# Designing a minibinder against methylated-DNA--protein-cysteine methyltransferase

This site asks a binder to cover oily side chains while accommodating the charged ones among them. On a bacterial methylated-DNA--protein-cysteine methyltransferase, a DNA repair protein, two helices and nearby loops present leucines, isoleucines and aromatic rings alongside acids and arginines.

Target sequence: MAAIRTEPPTHRLLAYACAQLEDYFAGRRQHFDLPLDLSRGTPFQQQVWTALLHIGWGETTRYGELAQQLGRPQASRAVGMAVGRNPLSIIVPCHRVLGAQGSLTGYAGGLDRKQDLLQREGVL

Starting binder, 77 residues: EDSVVRRLRRKLRSAAAADGGDGDTAEIWLLADLLVQIFSMVRPEDDDEDSTRDLIRLALRMFRRLIRAFRRRRRRR

Co-folded model of the target and the binder:
């Protein structure tokens, strides 16, 4: 019975993740539905990465704004460092966080590669 | 576990190079690292060599599909 213990086989989970990424690159998917292992991060990092998940496709925020959301308005640098330690690029959308003046050159943890993702998402 | 993850990472890097991916190495690296992270999350704790080998083969197949999908969208400039 499905209610007992439904854990998809490891092969199905990997295939599922890959199919979602394929759909994302094709522009058919904007939201990922995958089991995320954020536990390797500190509590602060996990808070930051969880907040990143709420930034929608085609939307952006700034590091300071994110810091305010987390109740730490003076922690923009620490937020930027946590964003840079993001354990799952693309799926946790660190590329959607911009610099103080909305600059694409910045402290995104995914460095320069995230600009391509913003083009895919119609931000650029 | 660490050795299996390193083995997968090396195989993904080899596949990226052999795919003829010339100027997109950085983005392909991003995809490879992402797949390693997903593999690590879904990998069973048991070390059955056959299951591990099958999962690695599946990851490599999916990596190549992702590269092709990524490259089709990348040509939008």
């Amino acid at each position: 019975m499905a209610a007992i213990r439904t854990e998809p086989p490891t092969h199905r989970l990997l295939a599922y993740a890959c199919a979602q990424l394929e759909d994302y690159f094709a522009g058919r998917r904007q939201h990922f539905d995958l089991p995320l292992d954020l536990s390797r991060g500190t509590p602060f990092q996990q808070q930051v990465w969880t907040a990143l998940l709420h930034i929608g496709w085609g939307e952006t925020t700034r590091y300071g704004e994110l810091a305010q959301q987390l109740g730490r308005p003076q922690a923009s640098r620490a937020v930027g460092m946590a964003v840079g330690r993001n354990p799952l690029s693309i799926i946790v959308p660190c590329h959607r966080v911009l610099g103080a003046q909305g600059s694409l050159t910045g402290y995104a943890g995914g460095l320069d590669r995230k600009q391509d993702l913003l083009q895919r998402e119609g931000v650029l | 576990e660490d050795s299996v993850v390193r083995r997968l990472r090396r195989k993904l890097r080899s596949a990226a190079a052999a795919d003829g991916g010339d100027g997109d190495t950085a983005e392909i690296w991003l995809l490879a690292d992402l797949l390693v992270q997903i593999f690590s999350m879904v990998r069973p704790e048991d070390d059955d060599e056959d299951s591990t080998r099958d999962l690695i083969r599946l990851a490599l197949r999916m990596f190549r599909r992702l590269i092709r999908a990524f490259r089709r969208r990348r040509r939008r400039r």

The binder meets the site with its second and third helices. All structures here are predictions, and effects on binding are judged by computer, with nothing measured. In each round a script makes replacements in the current lead, initially the starting binder.

## 1. E27I and I38L

With E27I and I38L, the binder scores above the starting design. In binder helix 2, E27 has no lasting contact, whereas I27 lies against the target's F25 and R113. Further along, I38 touches target A17, while L38 reaches L88 and I91 in the target's loop. Binder F39 and V42 also pick up target L14. Both replacements plausibly bury more nonpolar surface, though their contributions cannot be separated. Both are carried forward.

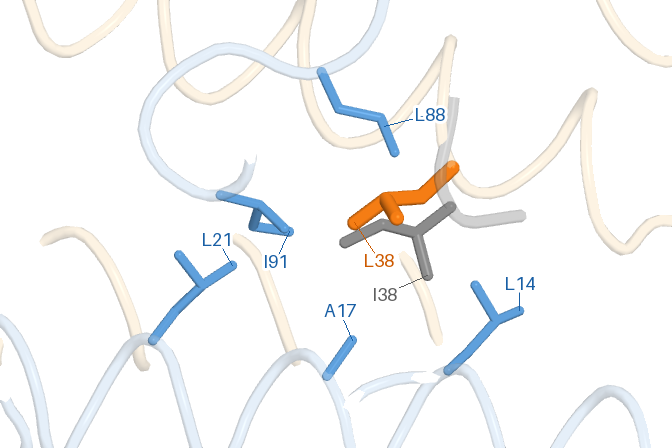
I38L near target A17, L88 and I91, with the old side chain gray, the new one orange and target residues blue. These views use one predicted model apiece and draw its polar contacts as dashes; a bond that most other predictions lack is treated as absent in the text.

## 2. L31F and L34F

The pair L31F and L34F scores below the current lead. Binder F31 meets target F25 just as the leucine does. F34 keeps target L21 and L88 and adds I91, but binder L38 loses I91 and picks up L14. The larger ring may be displacing its neighbour, which a new hydrogen bond from binder Q37 to target S89 does not appear to offset.

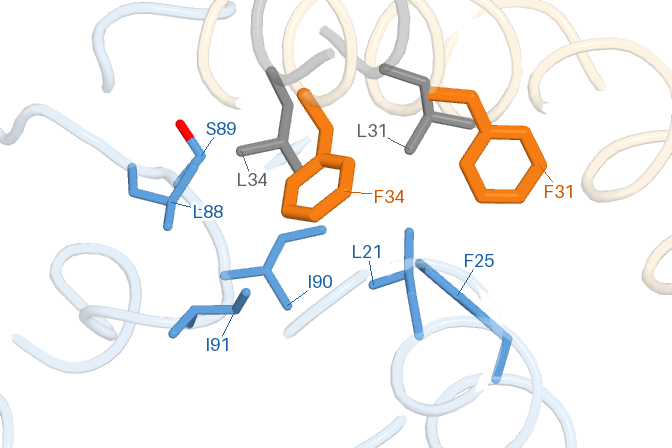
L31F and L34F among target L21, F25, L88 and I91.

## 3. L38T and D54T

Introducing L38T and D54T gives a design that scores far below the current lead. The model cannot place it reliably, so there are no new contacts to read. In the lead, binder L38 rests against target L88 and I91, while D54 in helix 3 has no regular partner. A short, polar threonine at 38 is the likelier cause, although an effect of D54T on the helix remains possible.

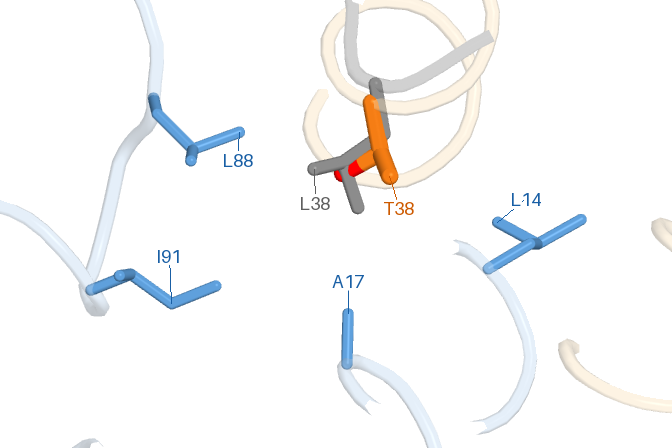
L38T with target L14, A17, L88 and I91.

## 4. A26M and M41D

A26M with M41D scores far below the current lead. Binder position 26 touches target R113 as either alanine or methionine. Binder M41 covers target L88, but D41 holds on to nothing; the binder settles differently, and its V42 leaves target T10. Aspartate probably suits this spot poorly, since it offers leucine little nonpolar surface and could be repelled by the target's D37.

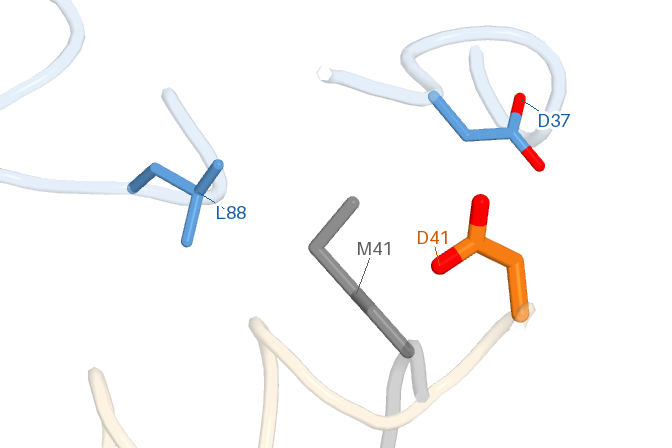
M41D beside target D37 and L88.

## 5. D24S and I27L

After D24S and I27L, the design scores level with the current lead. Binder loop position 24 has no persistent contact either way. L27 retains target F25 and trades R113 for L117. Binder L30 gains target Y107, while binder F39 and V42 lose L14 and binder L66 loses C18. Gains and losses seem to cancel, and neither replacement is kept.

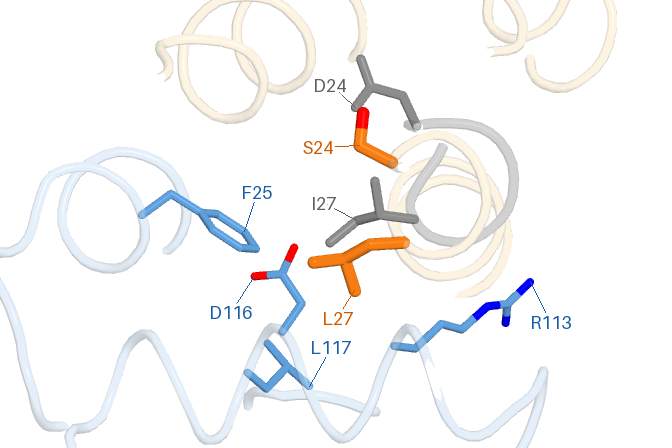
D24S and I27L near target F25, R113, D116 and L117.

## 6. Q37W and L55I

The binder carrying Q37W and L55I scores below the current lead. Binder Q37 touches target P87, and W37 extends to L88 as well. However, binder M41 loses L88 and binder L38 loses I91, so the indole may be crowding existing contacts. In helix 3, L55 grazes target T10, H11 and L14, and I55 gives up even that. Binder R73 also approaches the like-charged target R120.

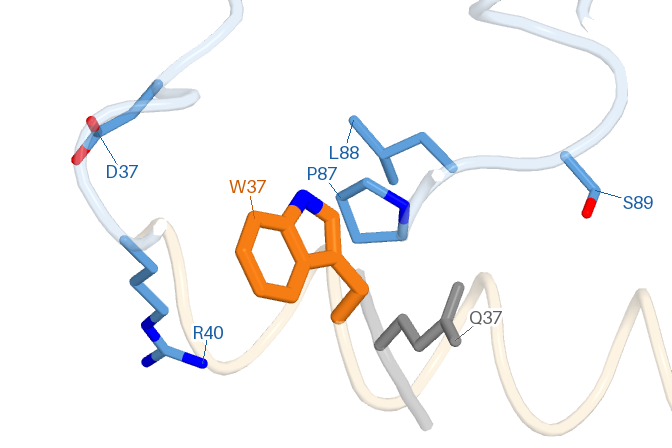
Q37W beside target R40, P87 and L88.

## 7. L34D and Q37W

Combining L34D with Q37W scores about even with the current lead, and neither is adopted. Binder D34 loses target L21, stays against L88 and hydrogen-bonds to the backbone of S89. W37 spreads from target P87 to R40 and L88. The binder repositions, its L31 taking over target L21 while its L38 and M41 lose I91 and L88 respectively. A charge may be tolerated at 34 because it finds a backbone partner in this altered arrangement.

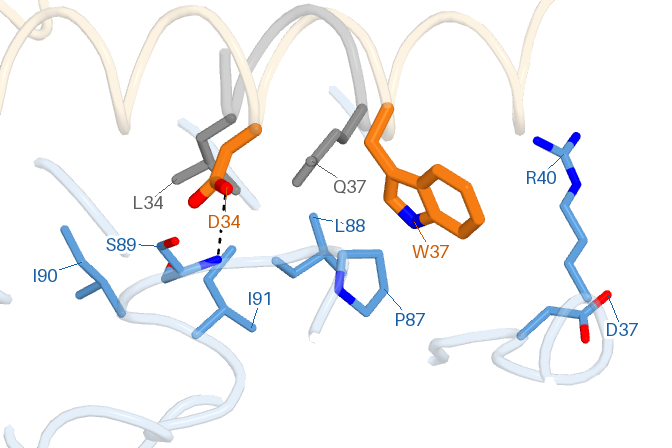
L34D and Q37W along target R40, P87, L88 and S89.

## 8. L58E and L66M

Together, L58E and L66M score below the current lead. Both sit in binder helix 3. L58 lies against target H11, a contact that glutamate fails to hold. M66 keeps target C18 and L21 but loses E22, and binder F39 and V42 come away from target L14. Coverage of this target helix thins in several places, so either replacement could be responsible.

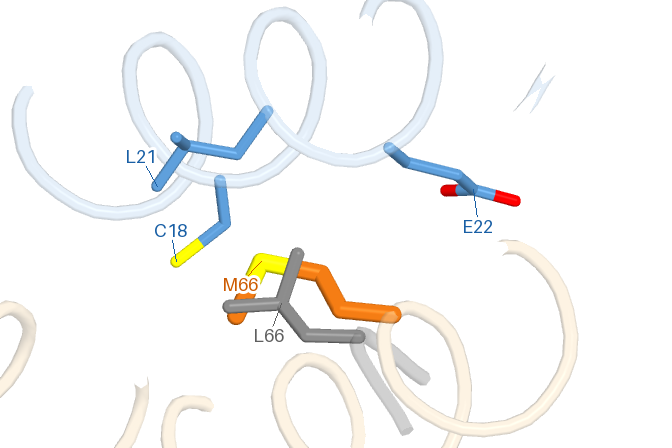
L66M facing target C18, L21 and E22.

## 9. I27D and L58H

With I27D and L58H, the design scores far below the current lead. Binder D27 forms a salt bridge with target R113 but gives up the isoleucine's contact with F25. H58 still meets target H11, and binder L38 loses target I91. Both replacements make a nonpolar position polar, and the new ion pair apparently cannot make up for that.

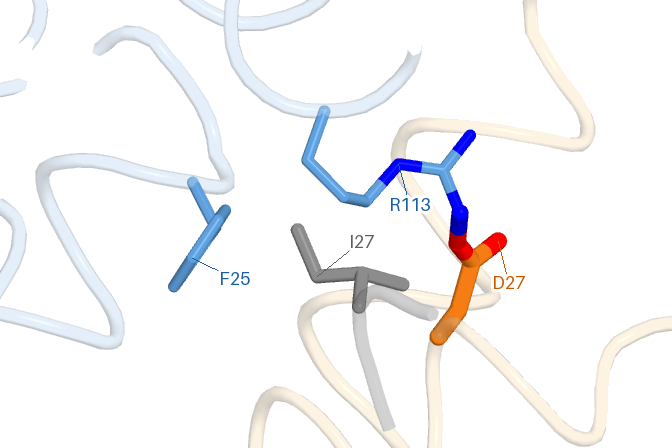
I27D with target F25 and R113.

## 10. L58E and F70W

The L58E and F70W variant scores below the current lead. Binder E58 only brushes target H11. Binder F70 spans target F25 and R120, whereas the bulkier W70 keeps just F25, and binder L38 again loses target I91. Each design with a polar residue at 58 has fallen short, suggesting a preference for leucine, though each carries a second replacement.

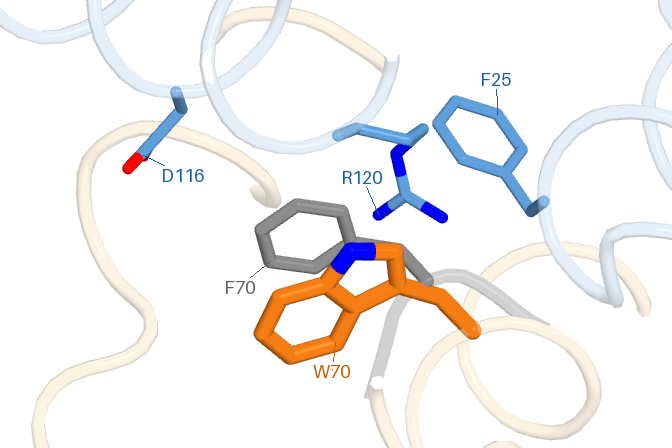
F70W near target F25, D116 and R120.

## 11. L34F and L55M

Pairing L34F with L55M scores below the current lead. As in round 2, binder F34 adds target I91 to L21 and L88, while binder L38 moves from I91 to L14. M55 loses the leucine's light touch on target T10, H11 and L14, and binder F70 leaves target F25. New hydrogen bonds, from binder Q37 to target S89 and from binder R73 to the target's F25 backbone, seem insufficient compensation.

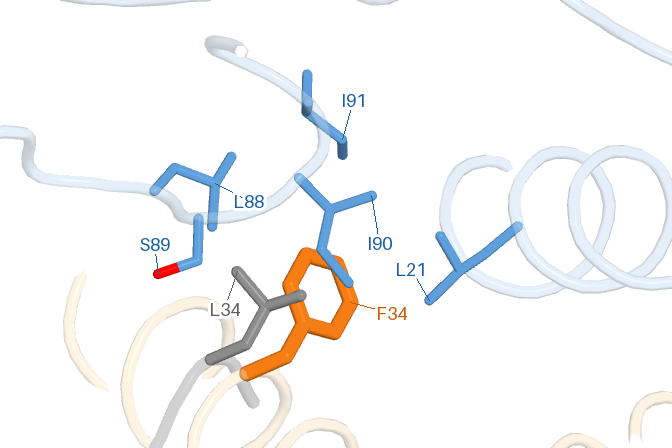
L34F among target L21, L88, S89 and I91.

## 12. L34F and V42A

L34F alongside V42A scores below the current lead. Binder A42 preserves the backbone hydrogen bond to target T10 and the contact with L13, but loses the valine's packing against T10 and L14. Binder F34 once more gains target I91 as binder L38 loses it. That recurrence with different partners suggests the ring disturbs the fit at the loop, although L34F is never tested alone.

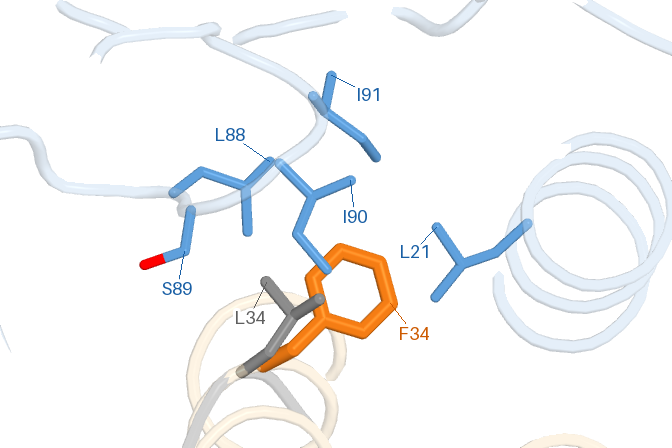
L34F against target L21, L88, I90 and I91.

## 13. L66I and R73K

The design with L66I and R73K scores above the current lead. Binder I66 keeps target C18, L21 and E22 and adds F25, so its branched shape may fit here better than leucine or methionine. R73 has no stable partner in the lead, while K73 skims target F25, A26 and R120.

Elsewhere, binder L35 gains target C18, and binder L55 settles against L14 with a backbone hydrogen bond to H11. Binder F39 and V42 give up target L14, and binder Q37 leaves P87. Both replacements are retained, with no way to divide the credit.

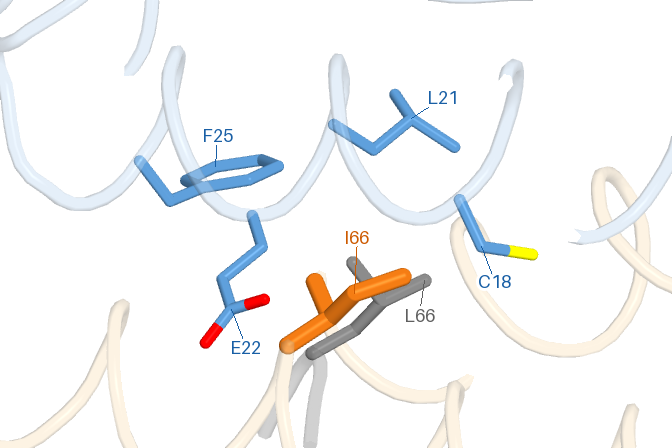
L66I facing target C18, L21, E22 and F25.

## 14. L30F and F70L

L30F plus F70L scores on a par with the current lead. Binder F30 keeps the leucine's contacts with target S89, I90 and Y107 and adds R113, which binder I27 loses. L70 holds target F25 but not R120. Binder R74 pairs with target D116, yet also nears the positive R120. These exchanges appear to balance, and the lead stays unchanged.

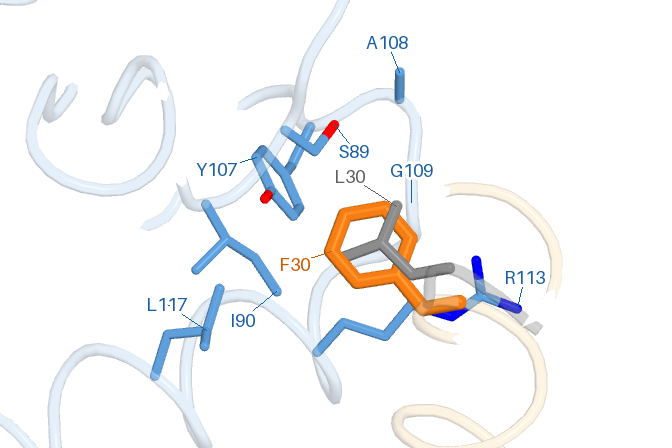
L30F beside target S89, I90, Y107 and R113.

## 15. L35R and F39I

A binder bearing L35R and F39I scores far below the current lead. No dependable complex is predicted, so any explanation rests on the old contacts. In helix 2, binder L35 lies against target C18, and F39 lightly touches target L14. Arginine would bring a long, charged side chain into this nonpolar region, and either replacement might also disturb the binder's own core.

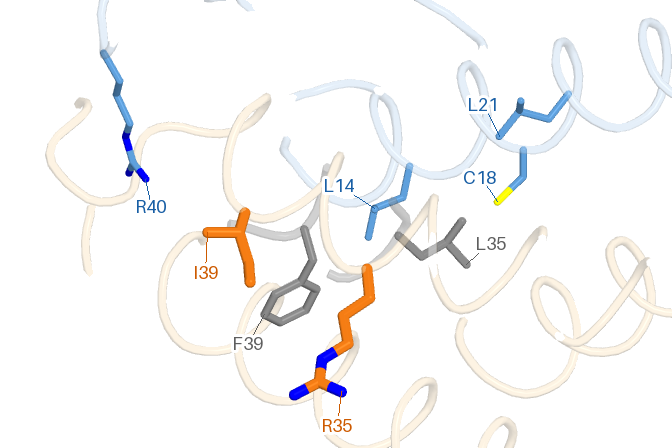
L35R and F39I near target L14, C18 and L21.

## 16. W29E and F70I

W29E with F70I scores above the current lead. Binder W29 has no consistent target contact, but E29 forms a salt bridge with target R113. Binder D33 joins it there, while binder I27 lets go of R113. Unlike I27D, this supplies an acid without sacrificing a nonpolar contact.

Binder I70 keeps target F25 and loses R120, as L70 does in round 14. The salt bridges are therefore the more plausible source of the gain, though neither replacement is isolated. Both are carried forward.

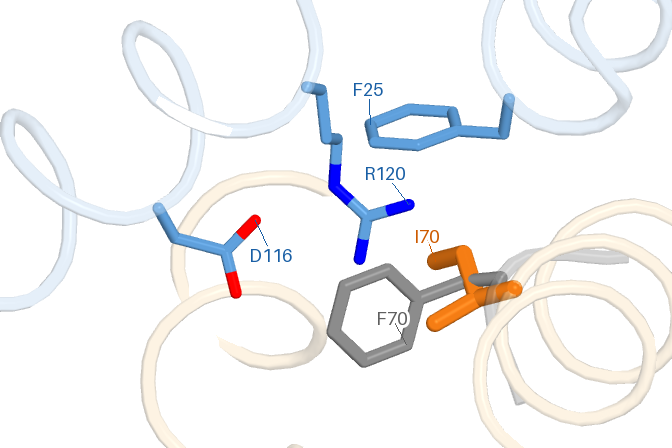
F70I near target F25, D116 and R120.

## 17. A26P and D47L

With A26P and D47L, the design scores about the same as the current lead. Binder position 26 touches target D112 as alanine or proline, and binder loop position 47 makes no lasting contact as aspartate or leucine. Little changes at the interface, and neither replacement is kept.

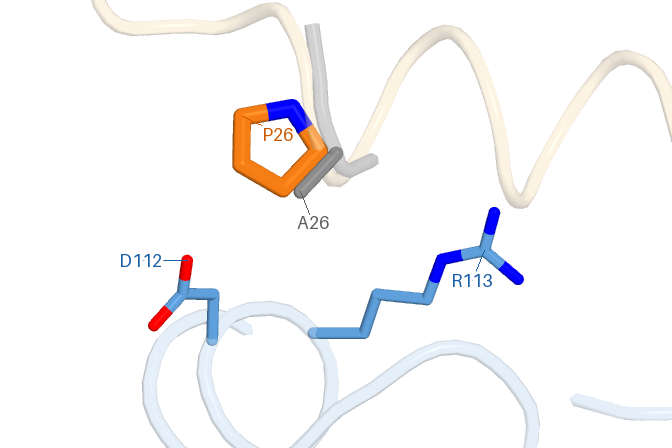
A26P beside target D112 and R113.

## The resulting design

The best design comes from round 16 and carries E27I, W29E, I38L, L66I, F70I and R73K. It scores far above the starting binder, and its interface is predicted with confidence.

Final sequence: EDSVVRRLRRKLRSAAAADGGDGDTAIIELLADLLVQLFSMVRPEDDDEDSTRDLIRLALRMFRRIIRAIRRKRRRR

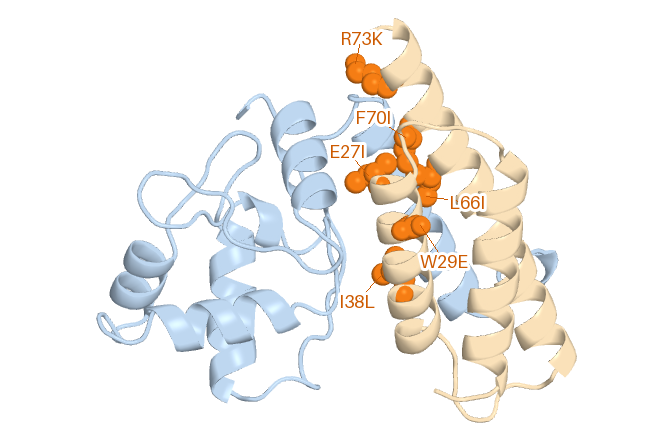
The whole final complex, with the target pale blue, the binder pale orange and side chains that differ from the start as orange spheres.

## What this target wants

The predictions favor a largely aliphatic binder face. In helix 2, L30, L34, L38 and M41 cover the target loop from L88 to I91, with L35 against target C18 and V42 against T10 and L13. In helix 3, leucines at 55 and 58 cover target H11 and L14, and M62 meets C18. Isoleucines at binder positions 27, 66 and 70 surround target F25.

Charge appears most useful at the margins, where binder E29 and D33 pair with target R113 and binder R65 pairs with target E22.

Because replacements come in pairs, the cautions are inferences. The predictions disfavor polar or charged residues at binder positions 27, 35, 38, 41 and 58, phenylalanine at 34 and alanine at 42. Extra bulk or an added polar bond is not expected to strengthen binding when it costs an existing nonpolar contact.